# Substitutions in a minibinder against a Parapedobacter HPt domain-containing protein

The target is an HPt domain-containing protein from Parapedobacter.

Target sequence: MSNINFEQANMDYLVDLSGGNTQLIKEILQLFVKQTPPDMELLATYIQQEDWENVYRQAHHIKPTLAYVGANGMREELQVIESIAKNRQGLDSITEKFNALLPRLETLYGELNAYLRTID

Starting binder sequence: MIIVTLDYKGKTAIIKFWKHKGKWYAYVILYDKQGDLEQFARADADEAFDENDNLIAEGEELDDFIERAFNQ

All structures and outcomes here are computed predictions rather than measurements, and real binding may differ.

## Strands 3 and 4 and the loop between them

The first candidate carries V28L, in strand 3 of the binder, where the valine has no consistent contact with the target. Predicted affinity is essentially unchanged, and the starting design remains the baseline. The candidate cannot be placed reliably on the target, so the leucine's contacts are unknown, but the result fits a position that contributes little to the interface.

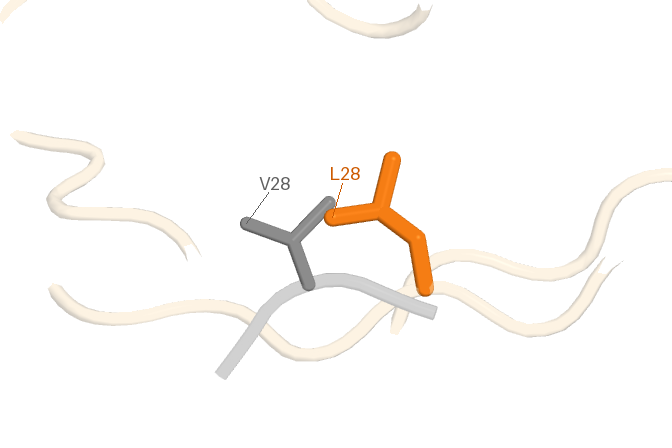
V28L, with the old side chain in gray and the new one in orange; target residues, blue in these close-ups, are too distant to be drawn here. The close-ups each come from a single predicted structure, whose polar contacts are dashed; the text follows the consensus of the predictions, so the two can differ.

L37R replaces a binder loop leucine that rests against target L31 and Q35. The substitution is expected to reduce affinity and is not kept. No dependable bound arrangement emerges, although a charged, flexible arginine is plausibly a poor partner for the nonpolar side chain of target L31.

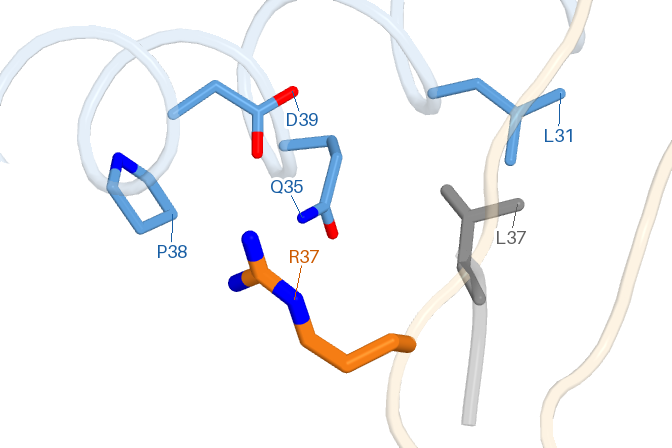
L37R, laid onto the pose of the baseline, with target L31, Q35, P38 and D39.

In strand 4, binder F40 lies against target L31, F32, T65 and Y68, and the next candidate changes it by F40T. Predicted affinity falls, so the phenylalanine stays. The new contacts are uncertain, but a small, polar threonine probably cannot cover this largely hydrophobic patch as a phenyl ring does.

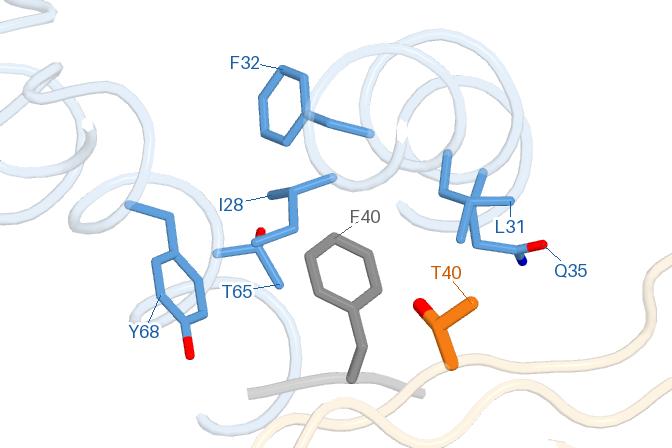
F40T among target I28, L31, F32, Q35, T65 and Y68.

Y27Q exchanges a strand 3 tyrosine that contacts target I28 and L31. It is predicted to be damaging, and the baseline is unchanged. The modelled complex is too uncertain to show what the glutamine does; its polar amide is likely a poor match for these aliphatic target residues.

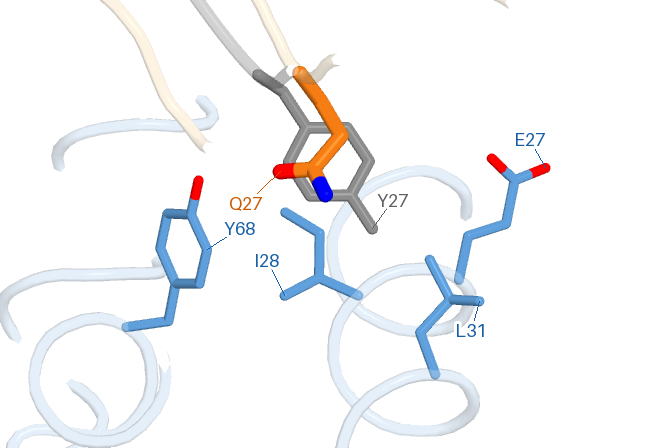
Y27Q beside target E27, I28, L31 and Y68.

R42L alters a strand 4 arginine that lies against target Y13 and Y68, hydrogen bonds to Y13, and makes a backbone hydrogen bond with Y68. Predicted affinity rises sharply, and this candidate becomes the baseline. The leucine gives up target Y13, keeps the contact and backbone bond with Y68, and now meets L17 and I28. Nearby, binder Y27 gains a contact with target L24 and a hydrogen bond to target E27. Burying a compact nonpolar side chain here appears to be worth more than the arginine's hydrogen bond.

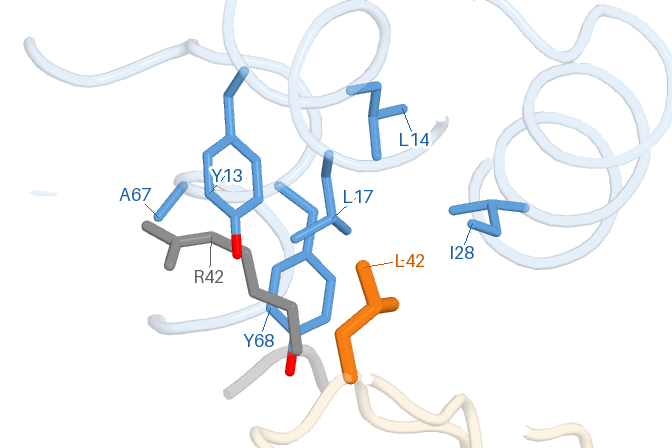
R42L with target Y13, L14, L17, I28, A67 and Y68.

With binder L42 now seated against target L17, I28 and Y68, the next substitution is L42M. It is expected to reduce affinity, and leucine is retained. Methionine preserves those contacts and the backbone bond, and even reaches target L14, so the contacts alone do not explain the decline. One possibility is that its longer, more flexible chain costs more to hold in place.

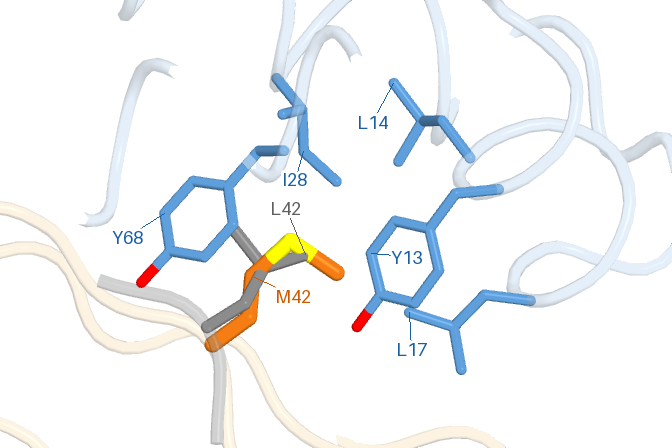
L42M with target Y13, L14, L17, I28 and Y68.

## Strands 2 and 3

K16E/Y27F changes a strand 2 lysine that forms a salt bridge with target E27, together with the strand 3 tyrosine that contacts target L24, E27, I28 and L31 and hydrogen bonds to E27. The pair is predicted to be advantageous and joins R42L in the baseline. The phenylalanine keeps the ring's contacts without the hydrogen bond, binder E16 places a negative charge near target E27, and binder Q39 loses its hydrogen bond to target H61. These changes do not account for the gain. A more hydrophobic residue at binder position 27 may suit the site, but neither substitution is tested alone, so neither can be credited.

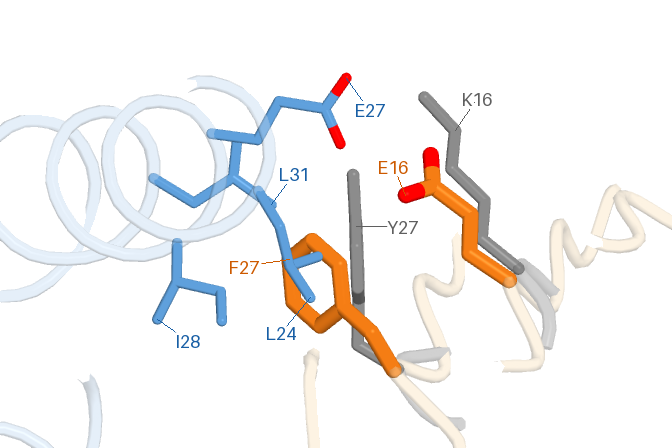
K16E/Y27F facing target L24, E27, I28 and L31.

Binder W18, in strand 2, covers target L17, S18 and L24 and hydrogen bonds to the backbone of L17, while binder K21, in the following loop, forms a salt bridge with target D16. With W18Q/K21H, predicted affinity falls steeply, and both substitutions are discarded. The candidate has no reliable placement on the target. Loss of the broad indole surface, loss of the salt bridge, or both could be responsible.

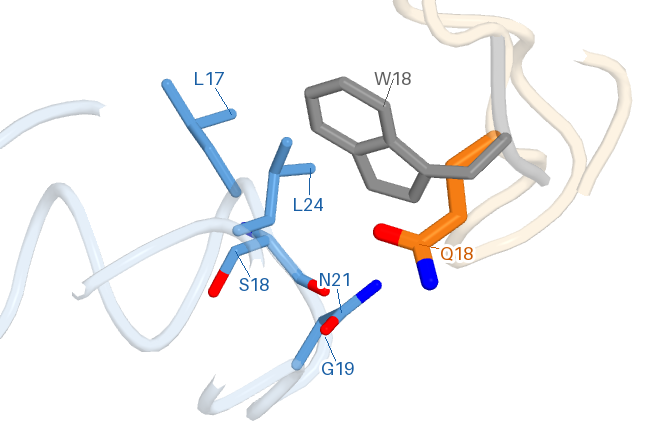
The W18Q substitution with target L17, S18, G19, N21 and L24.

W18F/F27L replaces the same tryptophan along with binder F27, which touches target L24, E27, I28 and L31. The combination is predicted to be strongly damaging and is not carried forward. Binder F18 still contacts target L17 and L24, but it leaves S18 and lacks the ring NH needed for the hydrogen bond. Binder L27 reaches only target I28. Elsewhere, binder M1 loses target L24, and binder H20 gains a contact with target D16. Shrinking neighboring side chains together may loosen this part of the interface, although this candidate alone cannot apportion the effect.

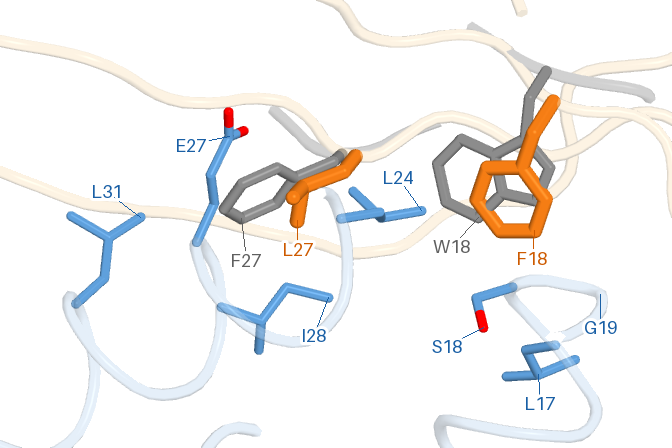
W18F/F27L with target L17, S18, G19, L24, E27, I28 and L31.

## The start of strand 4 and its surroundings

F40H puts an imidazole in place of the phenyl ring that sits against target L31, F32, T65 and Y68. Predicted affinity falls, and the baseline stands. The histidine adds a hydrogen bond to target Y68 but no longer touches L31. Binder Q39 regains its bond to target H61, whereas binder F27 loses target L24 and binder L42 loses its backbone bond with target Y68. The added polar interactions apparently fail to repay these losses.

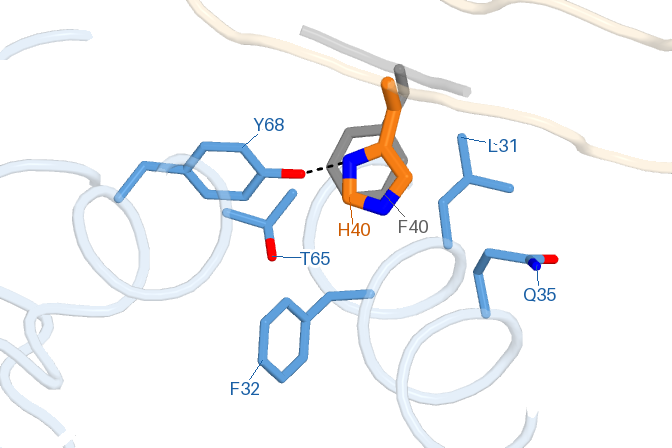
F40H among target L31, F32, Q35, T65 and Y68.

The adjacent binder residue, Q39, leans on target H61. Q39E is predicted to be tolerated, with no clear gain, and is not adopted. The glutamate keeps the contact and adds a hydrogen bond to the histidine. Such a bond may bring little net benefit, because both groups must give up interactions with water to form it.

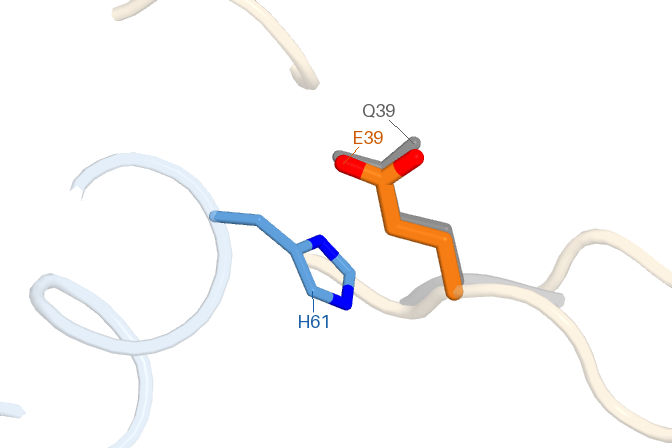
Q39E next to target H61.

K21F/F40Y changes the loop lysine paired with target D16 and the phenylalanine that contacts target L31, F32, T65 and Y68. Together the substitutions are expected to reduce affinity, and neither is kept. Binder F21 finds no stable partner on the target, and binder Y40 retains target L31, T65 and Y68 but not F32. Either the missing salt bridge or an awkward fit of the added hydroxyl could explain the result.

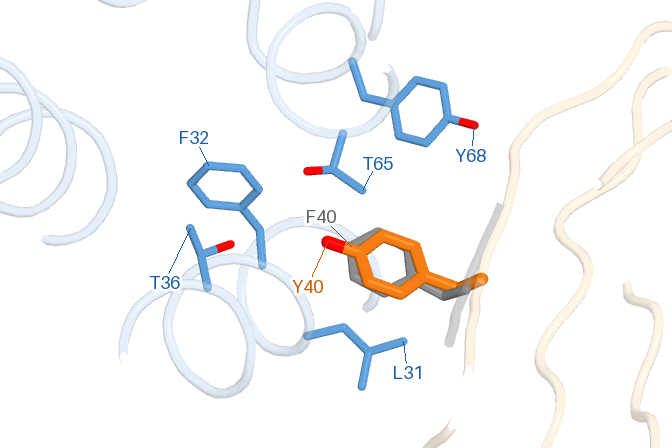
The F40Y substitution with target L31, F32, T36, T65 and Y68.

In I29W/Q39Y, aromatic side chains replace a strand 3 isoleucine touching target L31 and the strand 4 glutamine touching target H61. Predicted affinity falls markedly, leaving the baseline as it is. No trustworthy bound geometry is available for this candidate. The extra bulk may keep the binder's sheet from settling against the target, but the separate effects cannot be resolved.

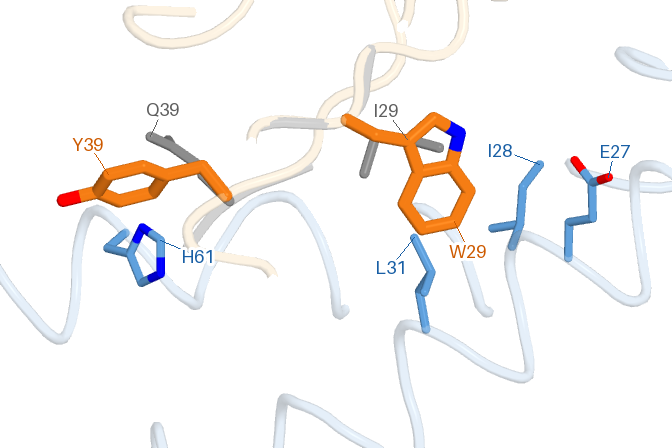
I29W/Q39Y, laid onto the pose of the baseline, with target E27, I28, L31 and H61.

F40V substitutes a branched aliphatic residue for the ring that spans target L31, F32, T65 and Y68. This is predicted to be severely damaging, and phenylalanine again stays. Of those target residues, valine reaches only L31. Binder F27 also loses target L24, and binder L42 loses target I28, while binder L37 picks up target K34 and binder Q39 hydrogen bonds to target H61. Hydrophobic character alone seems insufficient at position 40, which probably also needs the ring's size and reach.

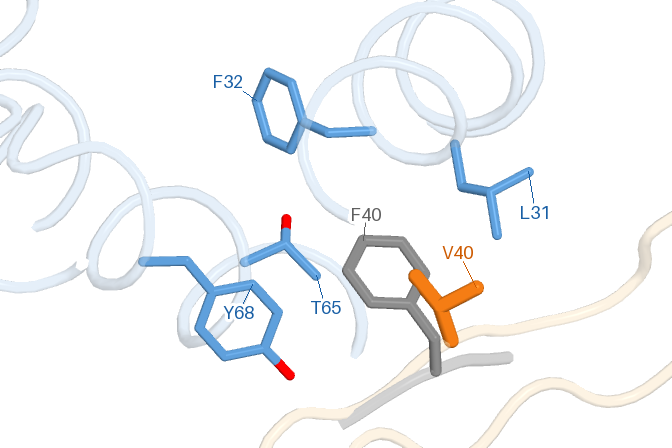
F40V with target L31, F32, T65 and Y68.

In the loop before strand 4, L37Y replaces the leucine lying on target L31 and Q35. Predicted affinity stays about level, and the baseline keeps leucine. The tyrosine contacts the same target residues; binder E38 gains a backbone hydrogen bond to target H61, and binder L42 loses contact with target L17. Taken with L37R, this suggests that the position accepts uncharged side chains of different shapes if they offer nonpolar surface.

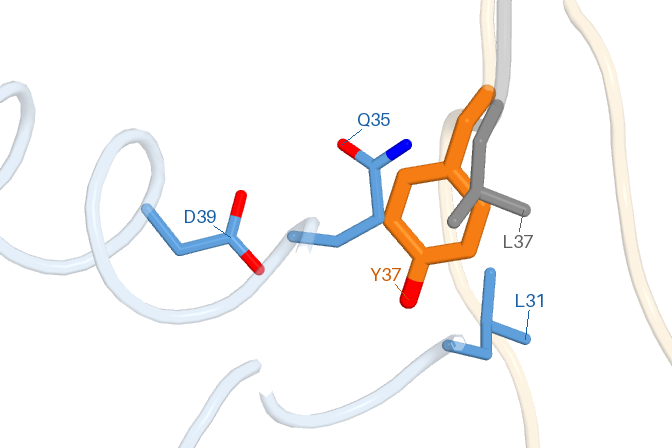
L37Y beside target L31, Q35 and D39.

## Side chains around target I28

L42R restores the starting arginine where leucine contacts target L17, I28 and Y68. The reversion is expected to reduce affinity greatly and is not kept. Arginine recovers the hydrogen bond to target Y13 and holds on to L17, Y68 and the backbone bond, but it does not contact I28. This supports the inference that nonpolar packing here matters more than bonding to target Y13.

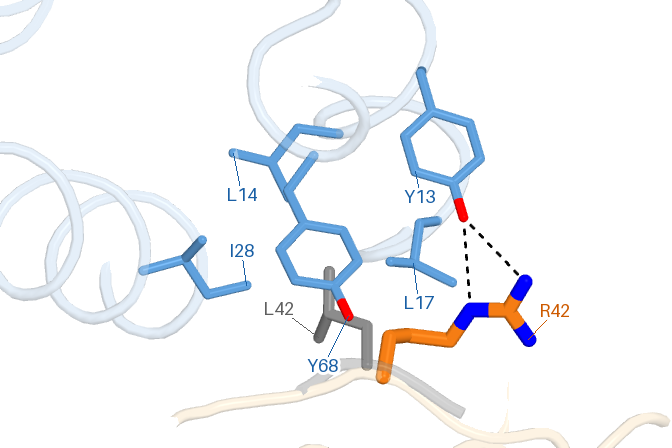
L42R with target Y13, L14, L17, I28 and Y68.

L42Y places an aromatic ring at the same site, in place of the leucine between target L17, I28 and Y68. Predicted affinity falls by a wide margin, so leucine remains. The tyrosine touches target L17 and Y68, but both the I28 contact and the backbone bond with Y68 disappear. Its rigid ring may be too large to fit without displacing the strand.

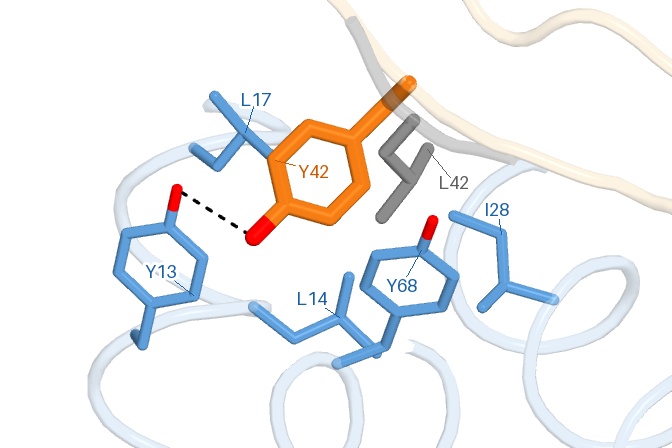
L42Y with target Y13, L14, L17, I28 and Y68.

F27L, this time alone, replaces the strand 3 phenylalanine that contacts target L24, E27, I28 and L31. The substitution is expected to enhance affinity and enters the baseline. The leucine keeps target E27, I28 and L31 while giving up L24, so added contact does not explain the gain; its shape may simply fit better. Because W18F/F27L differs from this candidate only at binder position 18, its steep decline points to W18F, at least when position 27 is leucine.

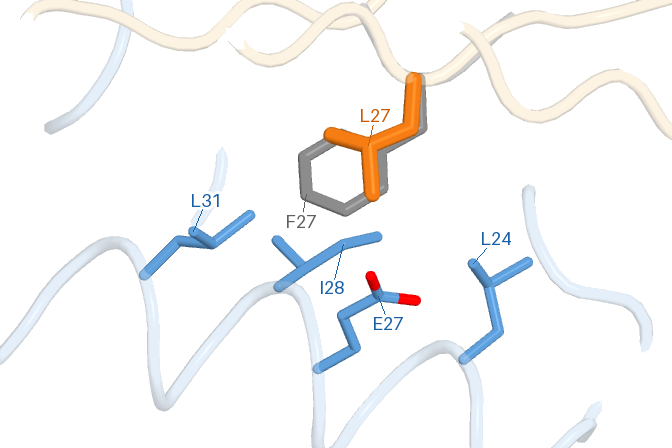
F27L facing target L24, E27, I28 and L31.

## The interface as a whole

The best design carries K16E/Y27L/R42L relative to the start. Its predicted affinity is far higher than that of the starting design, and its interface is modelled with confidence.

Final binder sequence: MIIVTLDYKGKTAIIEFWKHKGKWYALVILYDKQGDLEQFALADADEAFDENDNLIAEGEELDDFIERAFNQ

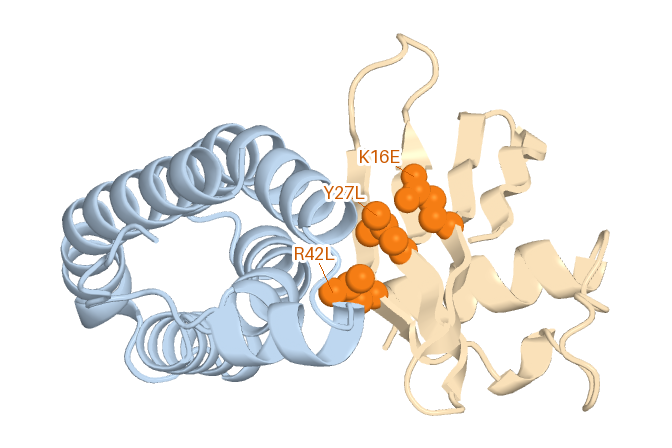
The final complex, with the target in pale blue, the binder in pale orange, and the side chains changed by K16E/Y27L/R42L as orange spheres.

The predictions favor a binder that covers the hydrophobic surface formed by target L17, L24, I28, L31, F32 and Y68 with nonpolar side chains of closely matched size. Binder positions 42, 40, 27 and 18 appear to carry the interface. At position 42, leucine is preferred, touching target L17, I28 and Y68 while preserving the backbone bond with Y68; methionine does worse, and arginine and tyrosine much worse. Position 40 favors phenylalanine over smaller or more polar residues. Position 27 favors a hydrophobic side chain, with leucine ahead of phenylalanine and glutamine best avoided. Position 18 favors tryptophan, which combines a broad surface with a hydrogen bond to the backbone of target L17.

Around this core the predictions are more permissive, accepting leucine or tyrosine at binder position 37 and glutamine or glutamate at 39, while the separate value of binder E16 remains unknown. They disfavor arginine at 37, large aromatics introduced together at 29 and 39, and trading away hydrophobic contact in the core for an extra hydrogen bond.